The target was a type II toxin-antitoxin system RelE/ParE family toxin from Bacteroidia.

Target sequence: MSGFVLKEIEEIKGSKYDFYKLEIDGNCAFDEFENKICSNKQHLSEFTTLLSYAQHYANGERIPDKKLKPIYLKIKDVSTFEFRSKHLRIYFFCTSSNPDRIIALCGYKNRQKSDISSLTSIVKRYLID

Starting binder sequence: MELSKEELIKAIAKRVEEYDASSEEFFNFVRVGYRFFKKRGNEEEFLEYIKKSVKERYPENAEEYIKRIEKVVK

The two are predicted to dock like this:
Amino acid sequence: MSGFVLKEIEEIKGSKYDFYKLEIDGNCAFDEFENKICSNKQHLSEFTTLLSYAQHYANGERIPDKKLKPIYLKIKDVSTFEFRSKHLRIYFFCTSSNPDRIIALCGYKNRQKSDISSLTSIVKRYLID
Amino acid sequence: MELSKEELIKAIAKRVEEYDASSEEFFNFVRVGYRFFKKRGNEEEFLEYIKKSVKERYPENAEEYIKRIEKVVK
């Protein structure tokens, strides 16, 4: 089985940037997290809001700083970001001037330190793949 | 604690309906919700729920908004 596959996120369609979800060895963190949060009405509402932020971003529209923050991973030529809600985080990255935005991981706020470590590993592996 | 199909539809529709249908945000959330349910085979039930809500909330503009809803989920 091949390592890394980019799949379109049909919920998000924009005029300026394209969002993809990352599949690693047949597993997609975005899809797995989406299914996980369906058991909680508050998290479902928050997840829907984060997808709307991604839609605005994909259209080239500004997102308030408290809802979209850069993350410094110390990886050359990579920009990494998080969409933020009260309980949830969606992590994505891009390279150089490429319009593609790759959602590599989703998680809860209270797991953020561990998730950022995982994100760093994922991005490094993606760049070698 | 799993939410039923109906509970999921109502929860997402409630988020959509926080915006007035004259706004772009309403249609952004309609598209997000539609695709969320498409992956689950429930997109038509969601769409029907939203259209019914639009007819009730915006009787004078319902045709216009419903056409736009159908366009954003295309």

All structures and effects described here were computed, by comparing predicted interfaces, and none was measured.

## Trial 1: F36S

The substitution F36S, in the binder's second helix, weakened predicted binding and was discarded. Phe36 had rested against the target's Glu34, Cys38 and Leu44, whereas the serine variant could not be placed reliably on the target. A small polar side chain probably left this largely hydrophobic patch uncovered.

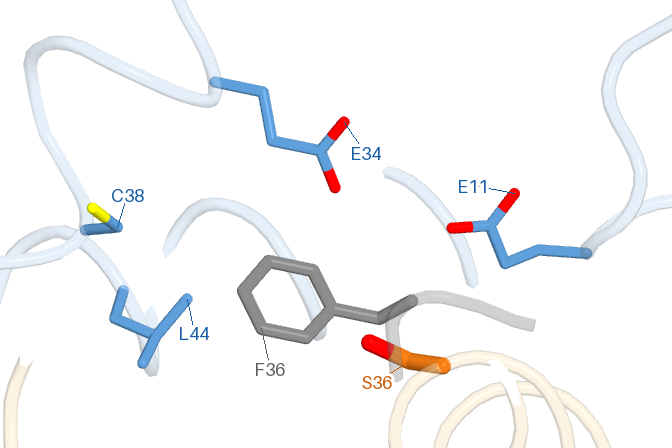
F36S beside target Glu11, Glu34, Cys38 and Leu44, with the old side chain in gray, the new one in orange and target residues in blue. Throughout, dashed lines are the polar contacts of just the one model drawn; the text goes by what most predictions agree on, which may be fewer bonds.

## Trial 2: E25I

With E25I, also in the second helix, the predicted effect was negative, so the parent sequence stayed. Glu25 had lain against the target's His56, a residue that may prefer a polar neighbor. The variant's binding mode was too uncertain to show what isoleucine did there.

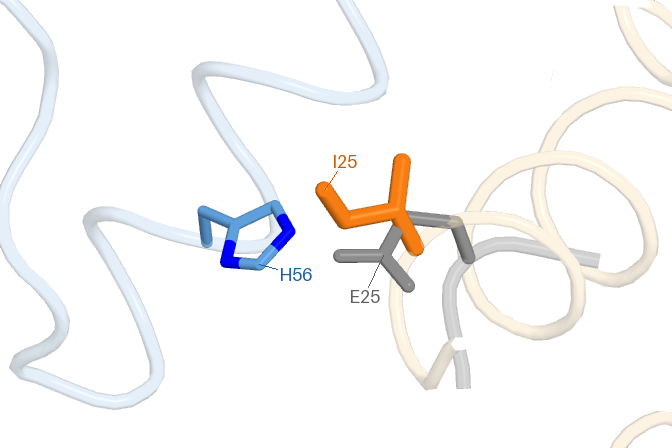
E25I near target His56.

## Trial 3: F36L

F36L was predicted to bind worse and was dropped. Leucine preserved the hydrophobic character of Phe36, yet no dependable arrangement of the complex emerged. Together with the serine result, this suggested that the patch around target Cys38 and Leu44 needed a large, flat ring.

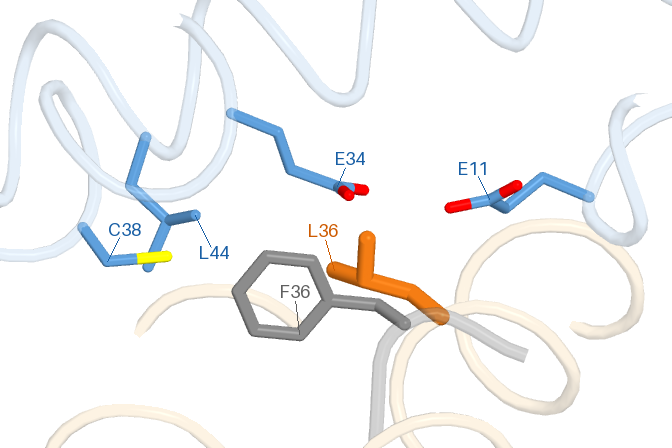
F36L with target Glu11, Glu34, Cys38 and Leu44.

## Trial 4: L3E, R15N and R35S

Combining L3E, R15N and R35S gave weaker predicted binding, and none was kept. In the parent sequence, Leu3 in the binder's opening loop touched target Cys38, Ser39 and Lys41. Arg15 in the first helix hydrogen-bonded to target Thr49, and Arg35 in the second lay along target Glu10 and Glu11. The variant's position was uncertain, and the loss could not be assigned to any one substitution.

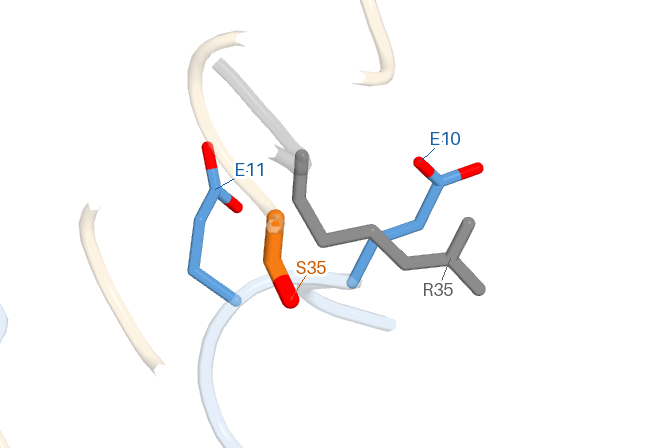
R35S beside target Glu10 and Glu11.

## Trial 5: F29Y and R35Y

F29Y and R35Y together had a large positive predicted effect, and this design became the parent sequence. Both tyrosines, on the second helix, kept their predecessors' partners: Tyr29 sat against target Thr48, Thr49 and Ser52, and Tyr35 against the loop residues Glu10 and Glu11. The binder's Glu25 also gained a hydrogen bond to target His56.

Tyrosine offers a broad ring tipped with a hydroxyl, which plausibly suited these polar surfaces. The similar contacts did not explain the size of the gain, however, and neither substitution was tested alone.

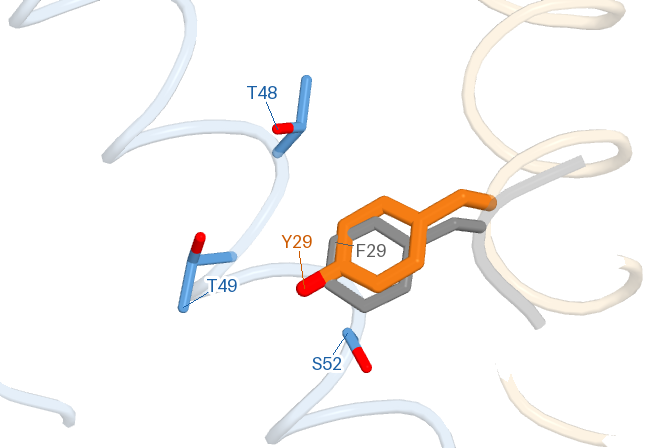
F29Y against target Thr48, Thr49 and Ser52.

## Trial 6: E25I

On the new parent sequence, E25I made predicted binding much weaker and was rejected. Glu25 had been hydrogen-bonding to target Ser52 and His56, while Ile25 only grazed His56. Isoleucine's side chain cannot form hydrogen bonds, so lost polar contact was a likely cause.

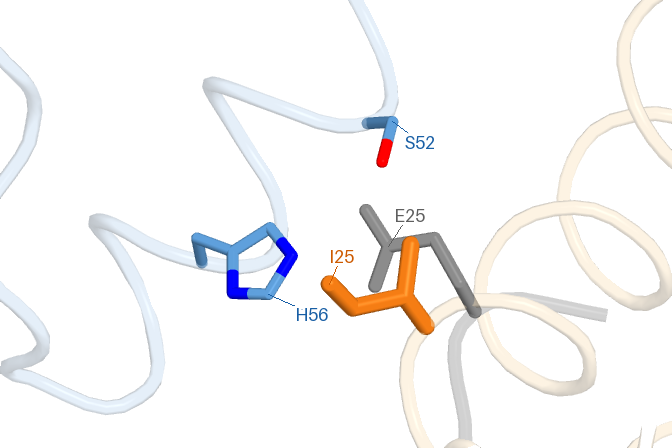
E25I with target Ser52 and His56.

## Trial 7: F36W

The F36W variant was predicted to bind better and became the parent sequence. Tryptophan retained the contacts with target Cys38 and Leu44, reached Glu11 and Thr48, and hydrogen-bonded to Glu34. Its larger ring system carries an NH donor, which seemed to suit a hydrophobic patch with an acidic rim.

Elsewhere, the binder's Glu7 and Ile12 gained contact with target Lys41 and Thr48, respectively. The improvement came despite lost hydrogen bonds from binder Arg15 to target Thr49 and from binder Glu25 to target His56.

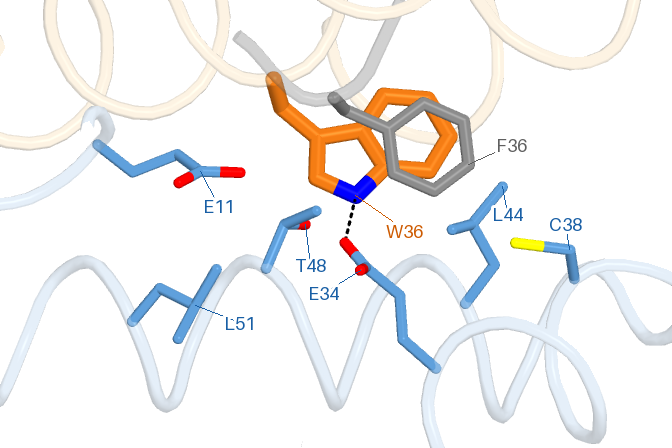
F36W among target Glu11, Glu34, Cys38, Leu44, Thr48 and Leu51.

## Trial 8: E7R and E24L

For E7R with E24L, the predicted effect was negative, and both were set aside. Leu24, on the second helix, removed a negative charge near target Glu61 and touched both that residue and His56. On the first helix, Arg7 lost the contact that Glu7 had made with target Lys41. Placing a positive charge near that lysine may have outweighed any benefit from leucine, though the effects were not separated.

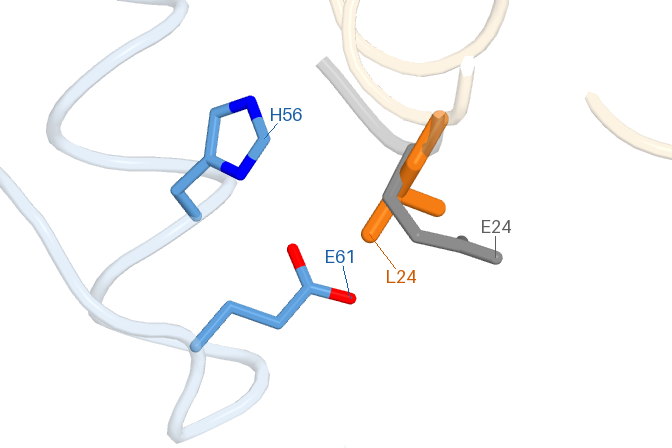
E24L near target His56 and Glu61.

## Trial 9: L8M, A11T and I12V

Predicted binding grew stronger with L8M, A11T and I12V, all in the first helix, and they were carried into the parent sequence. Met8 stayed against target Leu44. Where Ala11 had only brushed target Ser45, Thr11 met Lys41, Leu44 and Ser45. Val12 kept the contact with target Thr48 and added Leu44, while binder Arg15 moved from target Ser45 back to its hydrogen bond with Thr49.

The group may have fitted more snugly around the target's Leu44, but no single member could be credited.

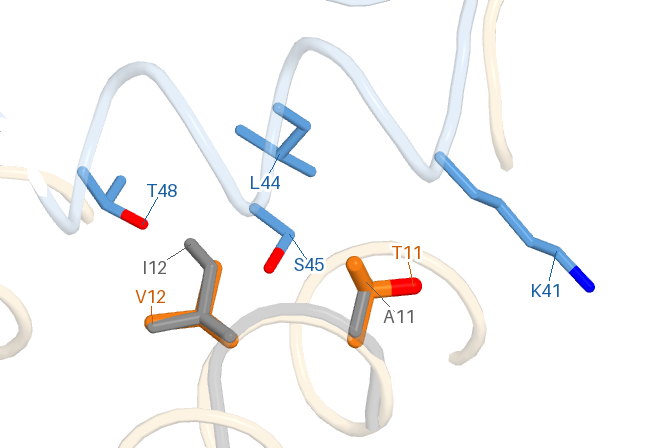
A11T and I12V with target Lys41, Leu44, Ser45 and Thr48.

## Trial 10: R15N, R31W and Y35K

A design carrying R15N, R31W and Y35K was predicted to bind worse and was not retained. Asn15 hydrogen-bonded to target Ser45 and Thr48 as well as Thr49. Arg31 had bonded to the backbone of target Glu10 and Glu11, whereas Trp31 kept only the Glu11 bond and leaned on Lys13. Lys35 touched the same glutamates as Tyr35.

The binder also lost hydrogen bonds from Asn28 to target His56 and from Tyr29 to the target's Ser45 backbone. New bonds at one position apparently did not offset the changes elsewhere.

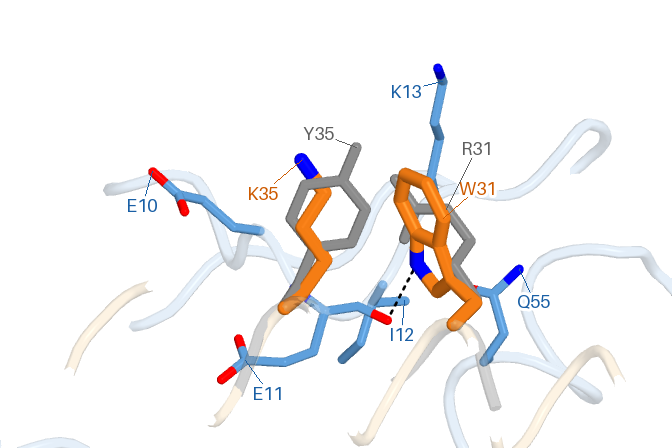
R31W and Y35K with target Glu10, Glu11, Ile12, Lys13 and Gln55.

## Trial 11: M1Q and L3M

M1Q and L3M left predicted binding essentially unchanged, and the parent sequence stood. Gln1, like Met1, scarcely reached target Ser39. Met3 remained beside target Ser39 and Lys41 but traded Cys38 for Leu44, and binder Glu7 lost contact with target Lys41. The opening loop appeared to tolerate this modest exchange.

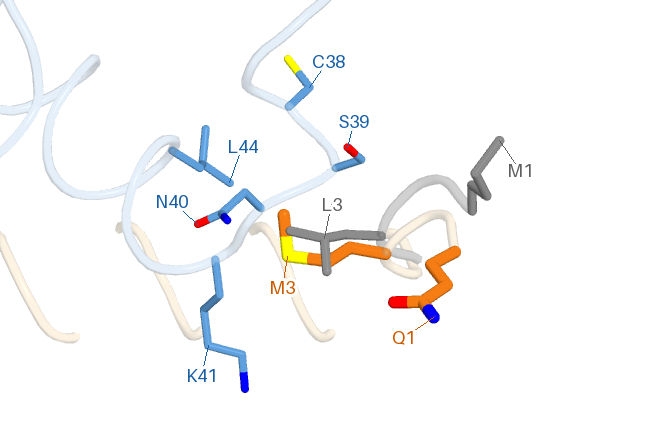
L3M and M1Q near target Cys38, Ser39, Asn40, Lys41 and Leu44.

## Trial 12: E25I, N28A and K67E

The predicted effect of E25I, N28A and K67E was strongly negative, and the set was discarded. Ile25 still touched target His56, and position 67, in the binder's fourth helix, made no lasting contact with either side chain. Asn28, on the second helix, had lain against target Gln55 and hydrogen-bonded to His56 and Asn59, but Ala28 only skimmed Gln55. Binder Tyr29 also lost bonds to target Thr48 and the Ser45 backbone.

E25I had already been unfavorable alone, so the loss could not simply be blamed on Ala28.

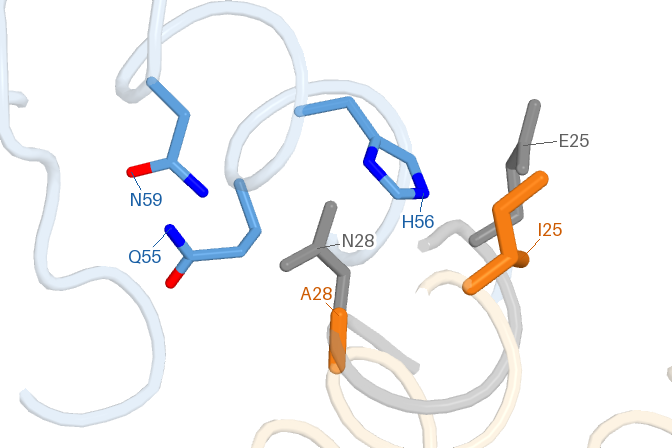
N28A and E25I with target Gln55, His56 and Asn59.

## Trial 13: N28A and Y29H

Pairing N28A with Y29H weakened predicted binding, leaving the parent sequence in place. Ala28 again lacked the asparagine's hydrogen bonds. Tyr29 had bonded to target Thr48 and Thr49 and to the backbone of Ser45 and Thr49. His29 bonded to Ser52 instead and no longer touched Thr48. The shorter ring probably could not span the same stretch of target helix, although its share of the loss was unclear.

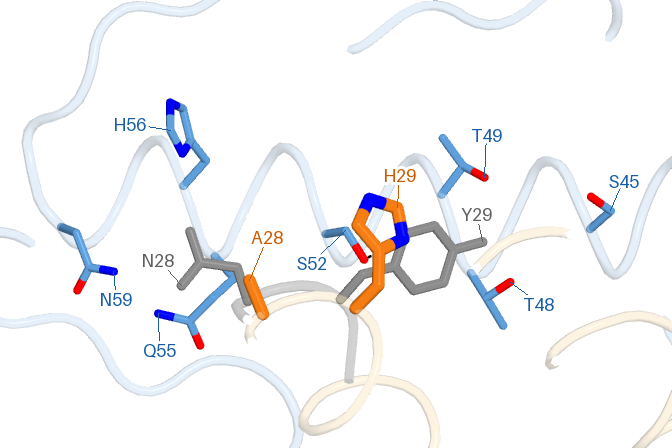
Y29H and N28A along target Ser45, Thr48, Thr49, Ser52, Gln55, His56 and Asn59.

## Trial 14: N28A and W36F

With N28A and W36F, the design was predicted to bind worse, and neither was adopted. Ala28 touched target Gln55 without bonding to His56 or Asn59. Phe36 still covered target Cys38, Leu44 and Thr48 but gave up the Glu11 contact and the hydrogen bond to Glu34. This agreed with the earlier preference for tryptophan, though Ala28 could also have been responsible.

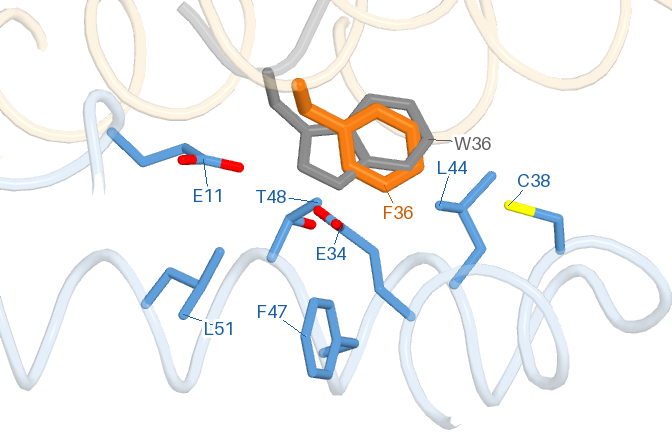
W36F among target Glu11, Glu34, Cys38, Leu44, Phe47, Thr48 and Leu51.

## Trial 15: N28A, Y29H and Y35G

N28A, Y29H and Y35G had a negative predicted effect and were not carried forward. Ala28 retained only target Gln55, His29 only Ser52, and Gly35 hardly reached Glu10 and Glu11. Binder Trp36 lost its hold on target Glu11 and Glu34, although binder Arg31 gained a salt bridge to target Glu10. Shrinking these side chains probably thinned the interface, and glycine may also have loosened the helix.

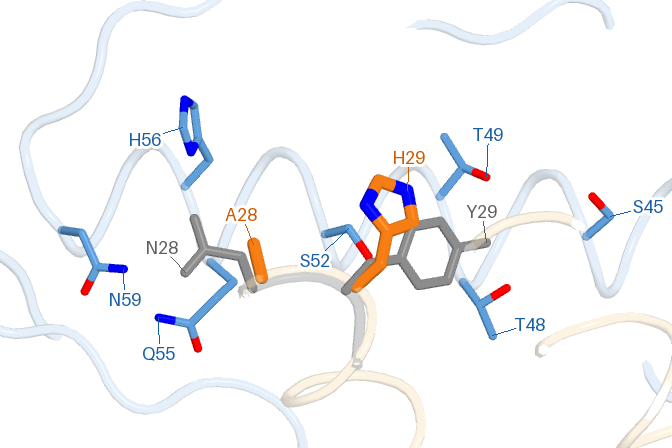
Y29H and N28A beside target Ser45, Thr48, Thr49, Ser52, Gln55, His56 and Asn59.

## Trial 16: N28A

On its own, N28A gave weaker predicted binding and was rejected. Alanine made only glancing contact with target Gln55 and His56, without the hydrogen bonds to His56 and Asn59, and binder Tyr29 lost its bond to the target's Ser45 backbone. The asparagine's amide therefore seemed valuable, and its removal probably contributed to the earlier losses involving N28A.

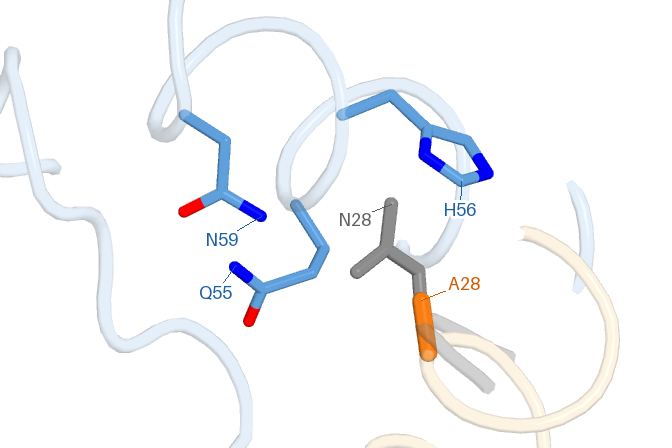
N28A with target Gln55, His56 and Asn59.

## What the predictions favor

The best design came from trial 9 and carried L8M, A11T, I12V, F29Y, R35Y and F36W. It had a confidently modelled interface and was predicted to bind far better than the starting binder.

Final binder sequence: MELSKEEMIKTVAKRVEEYDASSEEFFNYVRVGYYWFKKRGNEEEFLEYIKKSVKERYPENAEEYIKRIEKVVK

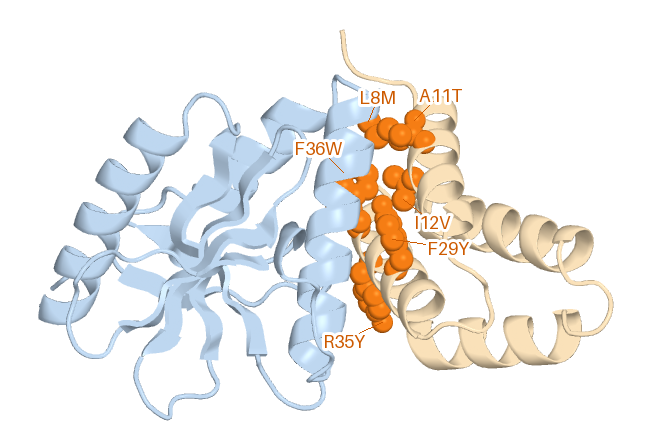
The final complex, with the target in pale blue, the binder in pale orange and the side chains that differ from the start as orange spheres.

The predictions favored large aromatics with polar groups on the binder's second helix. Tryptophan was preferred at position 36, covering target Cys38 and Leu44 while bonding to Glu34. Tyrosines at 29 and 35 were favored as a pair, facing target Thr48, Thr49 and Ser52 and the Glu10–Glu11 loop, respectively. Near target His56, the polar Glu25 and Asn28 were worth keeping.

On the first helix, Met8, Thr11 and Val12 were favored as a group around target Leu44. Charged binder residues completed the modelled interface, with Glu7 beside target Lys41, Arg15 bonded to Thr49, Arg31 to the loop backbone, and Lys39 paired with Glu11 and Glu34.

The clearest choices to avoid were serine or leucine at 36, isoleucine at 25 and alanine at 28. Overall, the predictions favored covering the target's hydrophobic patch broadly while keeping polar partners for the residues around it.